Side-chain preferences of a nanobody against a glyoxalase-like protein

The target is a glyoxalase-like domain-containing protein from Micrococcales. Its site combines a glycine-rich loop carrying a phenylalanine with aromatic and charged side chains on the nearby strands and a second loop.

Target sequence: MASVLAGLDHIQLPVTDLAASSAWYERLLGFRVLTDYGSSAMLRAEGGPDLMLWEAPGHSPMKLMVSGEERPVFFLRTTEIHALAERFAAEGVDVESFDDGGFALFLKFFDPDGTLLGLIQHAA

Starting nanobody: QLQLVESGGGLVQAGGSMRLSCAASRNIANYITGWHRQAPGKQRELVAKIWGDSTSYADSVKGRFTISRDNTKNTVYLQMNSLKVEDTAVYYCAAQDERNADYYWGQGTQVTVSS

Predicted complex (target, then binder):
Amino acid sequence: MASVLAGLDHIQLPVTDLAASSAWYERLLGFRVLTDYGSSAMLRAEGGPDLMLWEAPGHSPMKLMVSGEERPVFFLRTTEIHALAERFAAEGVDVESFDDGGFALFLKFFDPDGTLLGLIQHAA
Amino acid sequence: QLQLVESGGGLVQAGGSMRLSCAASRNIANYITGWHRQAPGKQRELVAKIWGDSTSYADSVKGRFTISRDNTKNTVYLQMNSLKVEDTAVYYCAAQDERNADYYWGQGTQVTVSS
Repeated sequence: MASVLAGLDHIQLPVTDLAASSAWYERLLGFRVLTDYGSSAMLRAEGGPDLMLWEAPGHSPMKLMVSGEERPVFFLRTTEIHALAERFAAEGVDVESFDDGGFALFLKFFDPDGTLLGLIQHAA
Repeated sequence: QLQLVESGGGLVQAGGSMRLSCAASRNIANYITGWHRQAPGKQRELVAKIWGDSTSYADSVKGRFTISRDNTKNTVYLQMNSLKVEDTAVYYCAAQDERNADYYWGQGTQVTVSS
């Protein structure tokens, strides 16, 4: 059966300071701002859906809680996870953990608003 | 949550064979599972993995080692043939849930290959 969906178009995150967060996502993660709508901005990485940031200064960070444990709200795929880990350390990014899971490397970190995100690098 | 327990290690002569077993505490059909090893003074390395109908092996063990899985027994096996002294290491079972970032390691079992 052919899929009636063409794909996941974008995901959305609240941020307290759109300009600062957009710059952070560009500088630390390599997203590119495609369009600045004023109160929101669409960002793109090389693959996957786009990321829309919404300026929402009163909003709490998104949280995914499973069995009392906070998990990353999504994972970003990379082939350069060690280089990113070094950049994160140099730039003071709040890294929760960096683990070898056996078949992938996992790095969990917080964005400027405290949203927990993950990086994954699959084994070759 | 998922527990992995290795068994089957020990002392074996070069050229010999040994089978390692890794018993999982629950169904592992949807996991990537496999074996790593760590020799003294070296970094841990992936030896073999199995997921779905696919397998993959390190170049150093191709043709000598065979990974298999019995999902009805929640067990992963590593059959090691034509063992070399260089295969001496602690062997660790690992599992990763294919659908998320949950991963699990066993405690390890020592394999010692004597010349």

All structures and binding effects here are computed rather than measured, and may be mistaken.

At the start, the binder surrounds target Phe103 with Ile32 in CDR1, Leu46 in the framework, Lys49 in CDR2, and Ala94 and Gln96 in CDR3. Each candidate is made from the current lead, initially this design, and compared with it.

Leucine in place of binder Tyr103, in CDR3, is predicted to be deleterious. The tyrosine hydrogen-bonds to target Asp99 and lies against target Gly101 and Phe106. Leucine has neither the hydroxyl nor the flat ring, which may be why no reliable complex emerges.

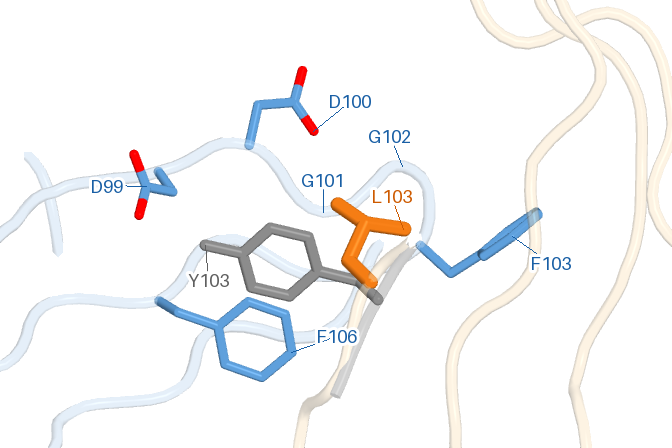
Leucine (orange) in place of binder Tyr103 (gray), overlaid on the lead's pose, with target residues including Asp99 and Phe106 in blue. Only one of the repeated predictions is pictured each time, with dashes for its possible hydrogen bonds; the description keeps to bonds found in a majority of the models.

Valine in place of binder Gln96, with glutamate in place of Asp102, is computed to be strongly unfavorable. In the lead, these CDR3 residues respectively touch target Phe103 and Phe106 and form a salt bridge with target Arg71. Valine shortens one side chain and glutamate carries the other's charge farther out, but without a trustworthy pose neither can be singled out.

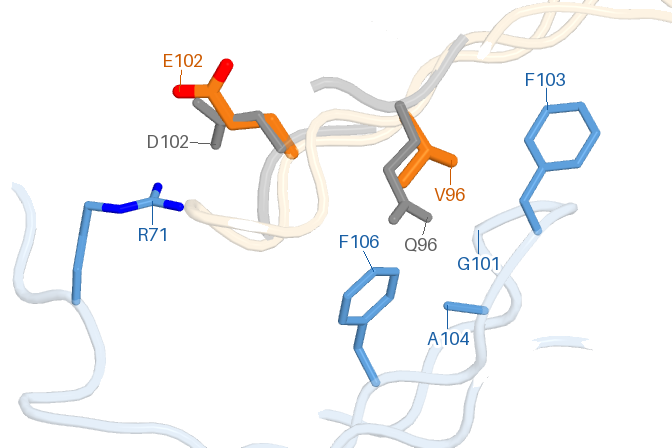
Valine and glutamate in place of binder Gln96 and Asp102, with target Arg71, Phe103 and Phe106.

With isoleucine in place of Ala94, the nanobody is less likely to bind, by the model. The alanine's methyl group meets target Phe103. The candidate's placement is uncertain, though a larger, branched side chain could plausibly crowd that ring.

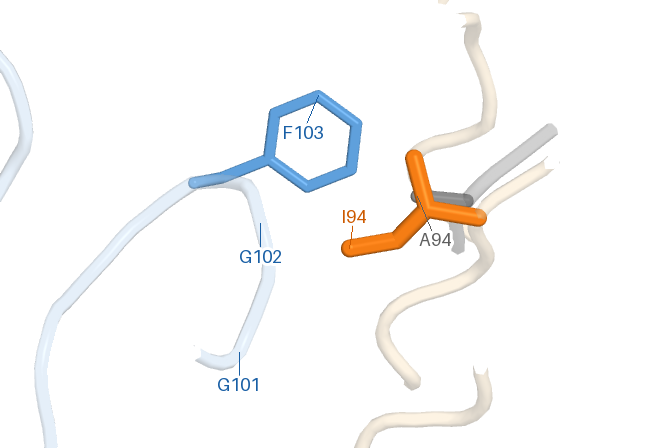
Isoleucine in place of binder Ala94, with target Gly101, Gly102 and Phe103.

Lysine in place of binder Gly34 in CDR1 and tryptophan in place of Ala101 in CDR3 are together predicted to be highly deleterious. The glycine grazes target Phe103, while the alanine rests on target Phe75 and Phe106. Both substitutions add considerable bulk, and either might account for the lack of a dependable pose.

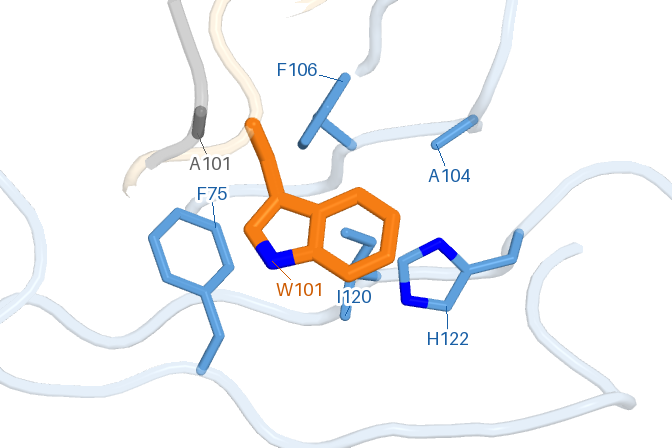
Tryptophan in place of binder Ala101, overlaid on the lead's pose beside target Phe75 and Phe106.

Tyrosine in place of binder Ala94, with glycine in place of Gln96, is computed to be very unfavorable. The pair puts a large ring where a methyl met target Phe103 and removes a side chain that reached both it and target Phe106. Crowding and lost packing are both possible, as the bound arrangement is unresolved.

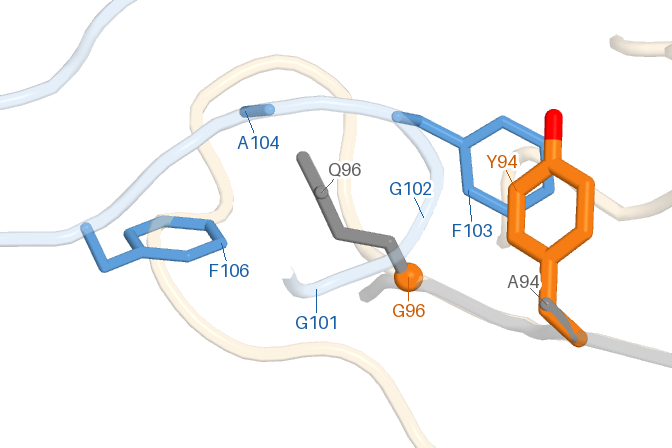
Tyrosine and glycine in place of binder Ala94 and Gln96, overlaid on the lead's pose with target Phe103 and Phe106.

A candidate with valine in place of Thr33 in CDR1 and glutamine in place of Tyr103 is much less likely to bind, by the model. The threonine only brushes target Phe103, whereas the tyrosine engages target Asp99, Gly101 and Phe106. Losing the tyrosine seems the likelier cause, but there is no credible pose to check.

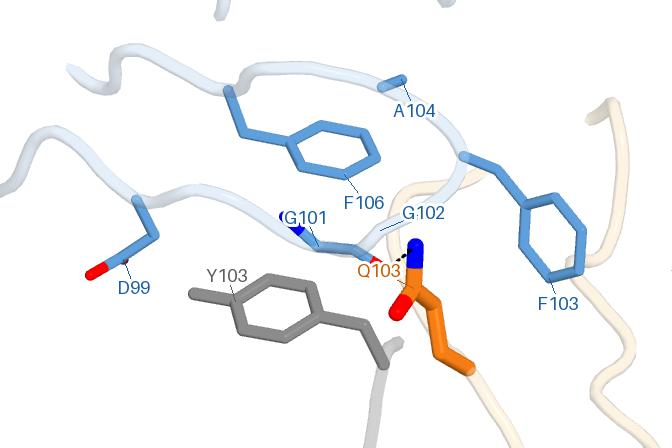
Glutamine in place of binder Tyr103, with target Asp99, Gly101 and Phe106.

Phenylalanine in place of binder Asp102 is predicted to be strongly deleterious. The aspartate pairs with target Arg71, and an uncharged ring cannot keep that salt bridge. The binder no longer docks convincingly, suggesting that a large hydrophobic group suits this polar spot poorly.

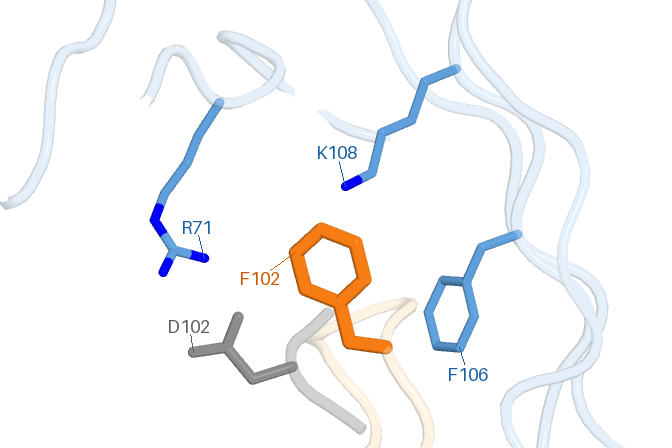
Phenylalanine in place of binder Asp102, overlaid on the lead's pose near target Arg71, Phe106 and Lys108.

Leucine in place of binder Ile32 is predicted to be neutral. Both isomers pack against target Phe103, so the position of the branch seems to matter little. The current lead keeps isoleucine.

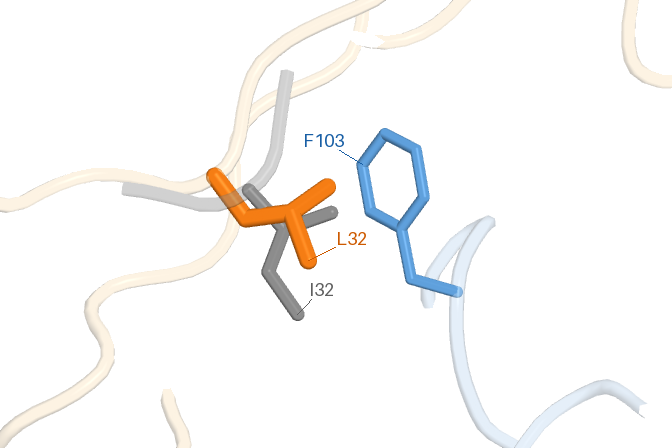
Leucine in place of binder Ile32, beside target Phe103.

Leucine in place of binder Thr33 and tyrosine in place of Gln96 are computed to be very unfavorable together. The threonine makes little contact, while the glutamine lies against target Phe103 and Phe106. A rigid ring may not fit where that slender chain does, although the pose is too uncertain to tell.

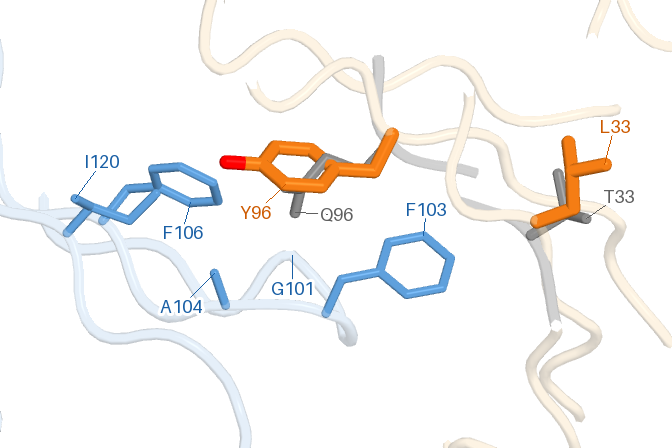
Leucine and tyrosine in place of binder Thr33 and Gln96, with target Phe103 and Phe106.

Glycine in place of both Ala101 and Tyr103 makes the nanobody more likely to bind, by the model. Both positions lose most of their contact, and the salt bridge from binder Asp102 disappears. In exchange, binder Gln96 reaches target Gly101 and hydrogen-bonds to the backbone of target Phe103, while the backbone of binder Asn100 bonds to target Lys108. Less bulk may let CDR3 settle differently. This candidate becomes the current lead.

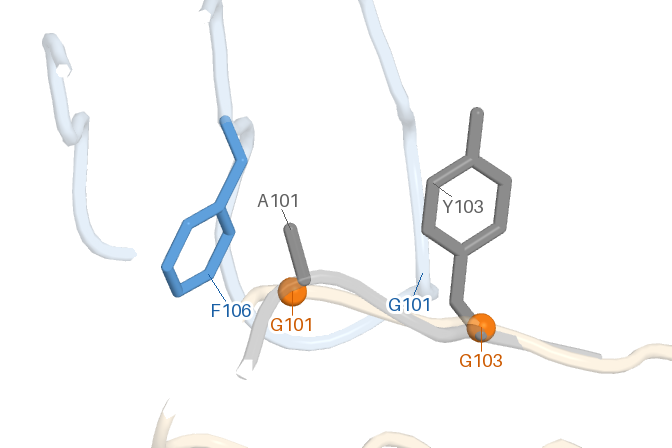
Glycines in place of binder Ala101 and Tyr103, with the earlier binder overlaid on the new pose near target Gly101 and Phe106.

Alanine in place of binder Gly101 is computed to be favorable and is carried forward. The restored methyl again packs against target Phe75 and Phe106, and binder Asn100 gains a hydrogen bond to target Arg71. The current lead now differs from the start only by glycine at binder position 103, which isolates that substitution as a predicted gain.

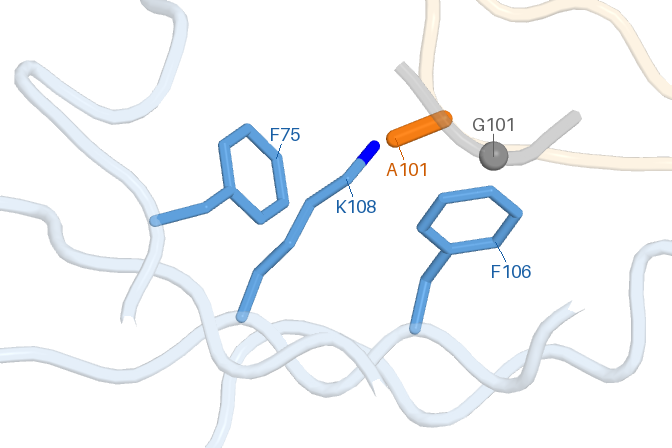
Alanine in place of binder Gly101, with target Phe75, Phe106 and Lys108.

Glutamate in place of binder Ile32, with histidine in place of Gln96, is predicted to be highly deleterious. The first puts a charge where a hydrocarbon met target Phe103. The second replaces an amide that now bonds to the backbone of target Phe103 and Ala104. Either could explain why no well-defined complex results.

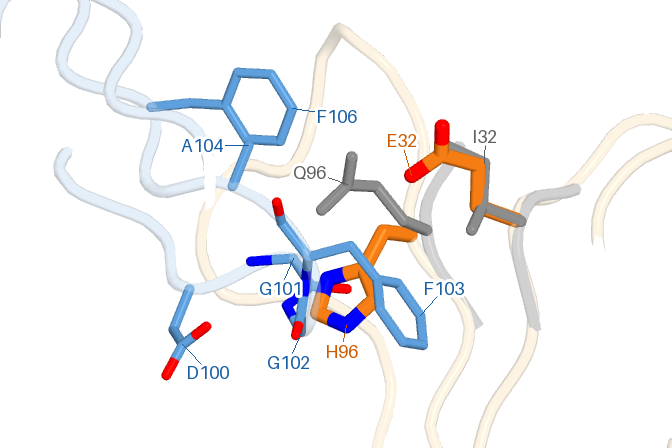
Glutamate and histidine in place of binder Ile32 and Gln96, overlaid on the lead's pose with target Phe103, Ala104 and Phe106.

Asparagine in place of binder Gly103 is computed to be strongly unfavorable. The glycine hydrogen-bonds to target Asp99 through its backbone. A side chain may disturb that close approach or the local backbone shape, though the candidate cannot be placed reliably.

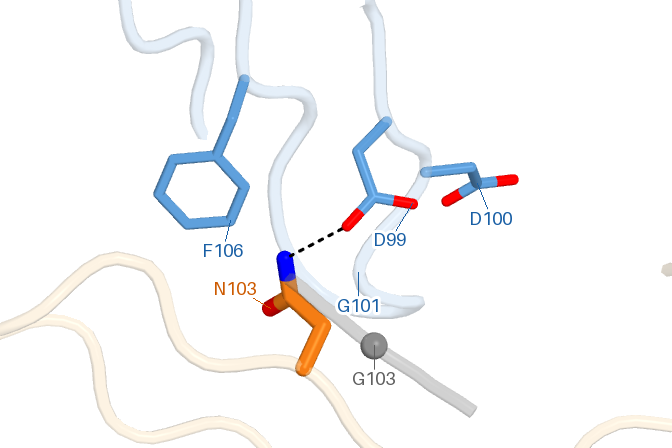
Asparagine in place of binder Gly103, with target Asp99, Gly101 and Phe106.

With serine in place of Gly34 and tyrosine in place of Asn100, the nanobody is far less likely to bind, by the model. The glycine sits at the edge of target Phe103, and the asparagine links CDR3 to target Arg71 and Lys108. Added bulk at either position could interfere, but the new geometry remains unclear.

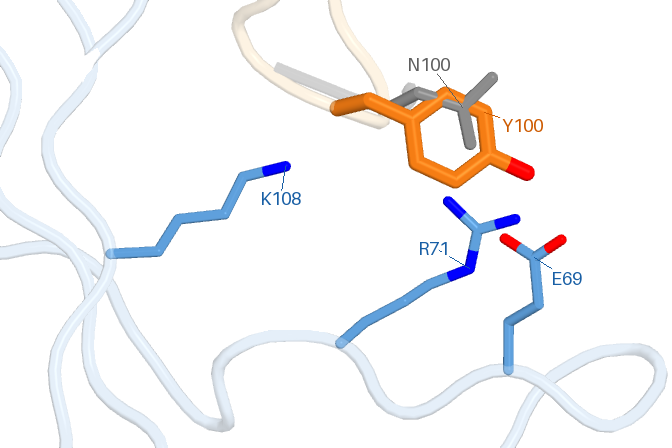
Tyrosine in place of binder Asn100, overlaid on the lead's pose with target Glu69, Arg71 and Lys108.

Glycine in place of both binder Ala94 and Asn100 is predicted to be very deleterious. Position 94 nearly loses touch with target Phe103, and position 100 gives up its bonds to target Arg71 and Lys108. The binder shifts, losing its Ala101 packing and the bond from its Trp105 to the backbone of target Asp100. New contacts, including binder Trp51 against target His122, apparently do not compensate.

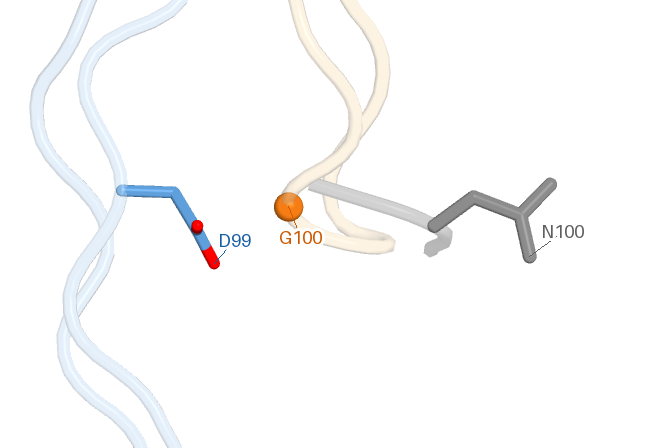
Glycine in place of binder Asn100, with the earlier binder overlaid on the new pose near target Asp99.

Methionine in place of binder Gln96, with phenylalanine in place of Gly103, is computed to be highly unfavorable. Both new side chains find packing partners, including target Phe106. However, the hydrogen bonds from both positions vanish, as do those from binder Asn100. Hydrophobic contact seems a poor exchange for this polar network.

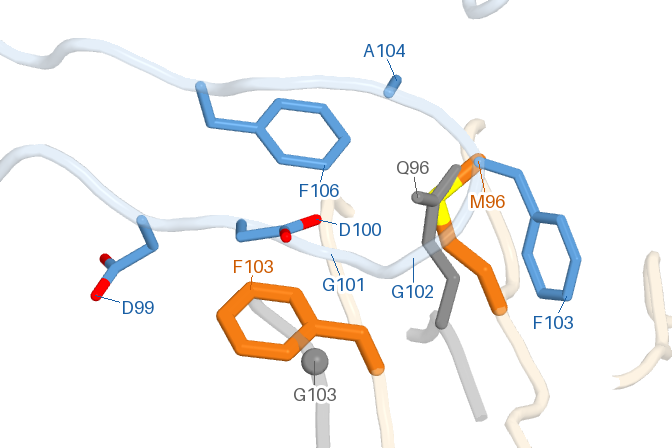
Methionine and phenylalanine in place of binder Gln96 and Gly103, with target Asp99, Phe103, Ala104 and Phe106.

Arginine in place of binder Asn100 and asparagine in place of Asp102 are predicted to be beneficial, and both enter the current lead. The arginine forms a salt bridge with target Glu69 and keeps the backbone bond to target Lys108, despite lying near the positive target Arg71. The asparagine packs against target Asp99, probably relieving repulsion between two acids. The backbone of binder Ala101 also gains a bond to target Lys108. The two substitutions' contributions cannot be separated.

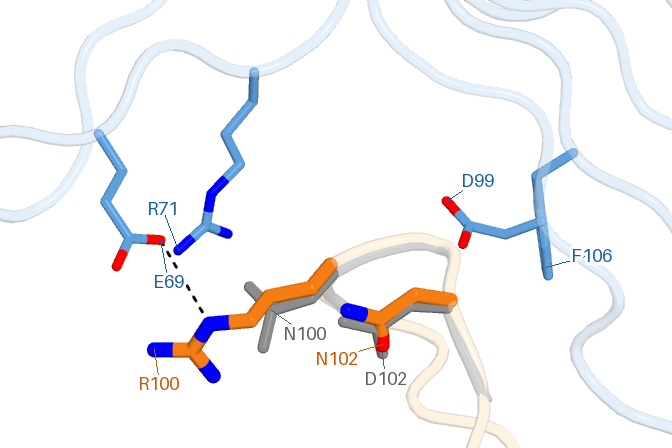
Arginine and asparagine in place of binder Asn100 and Asp102, with target Glu69, Arg71 and Asp99.

Leucine in place of binder Gln96 is computed to be strongly unfavorable. Leucine still touches target Gly101, Phe103 and Phe106, but its side chain cannot hydrogen-bond to the backbone of target Phe103 and Ala104. Binder Arg99, Ala101 and Asn102 also lose contacts, suggesting that the glutamine's amide helps position the rest of CDR3.

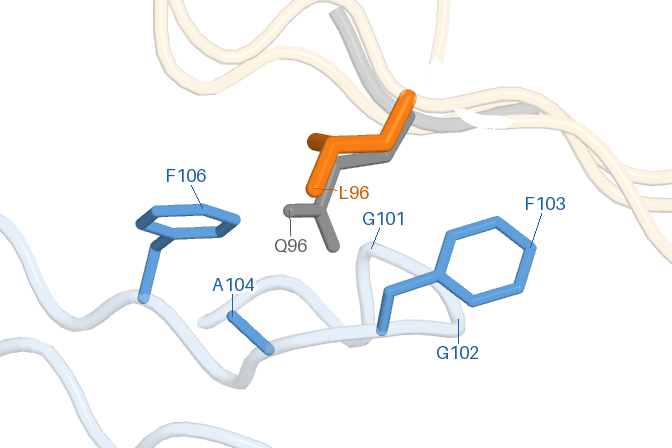
Leucine in place of binder Gln96, with target Gly101, Phe103, Ala104 and Phe106.

The best design overall carries arginine in place of Asn100, asparagine in place of Asp102 and glycine in place of Tyr103. By the model, it is much more likely to bind than the start, with moderate confidence in its interface.

Final nanobody: QLQLVESGGGLVQAGGSMRLSCAASRNIANYITGWHRQAPGKQRELVAKIWGDSTSYADSVKGRFTISRDNTKNTVYLQMNSLKVEDTAVYYCAAQDERRANGYWGQGTQVTVSS

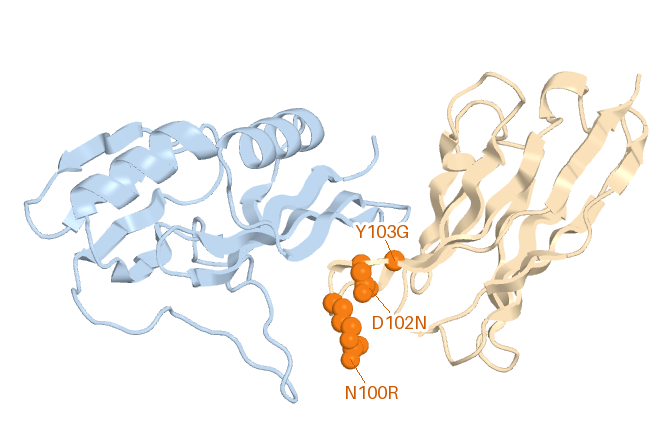
The final complex, with the target pale blue, the binder pale orange and side chains that differ from the start as orange spheres.

The predictions favor a binder that encloses target Phe103 with Ile32, Leu46, Lys49, Ala94 and Gln96, while framework His36 and Trp105 bond to the target loop's backbone and Arg44 pairs with target Asp100. On the binder, position 32 accepts isoleucine or leucine, positions 94 and 101 do best with alanine's small methyl, and position 96 favors glutamine, which both packs and hydrogen-bonds. Glycine is preferred at binder position 103, and Arg100 with Asn102 suits the acidic target residues Glu69 and Asp99. The predictions argue against replacing binder Gln96, enlarging Ala94 or putting phenylalanine at position 102, and more broadly against trading hydrogen bonds for hydrophobic bulk.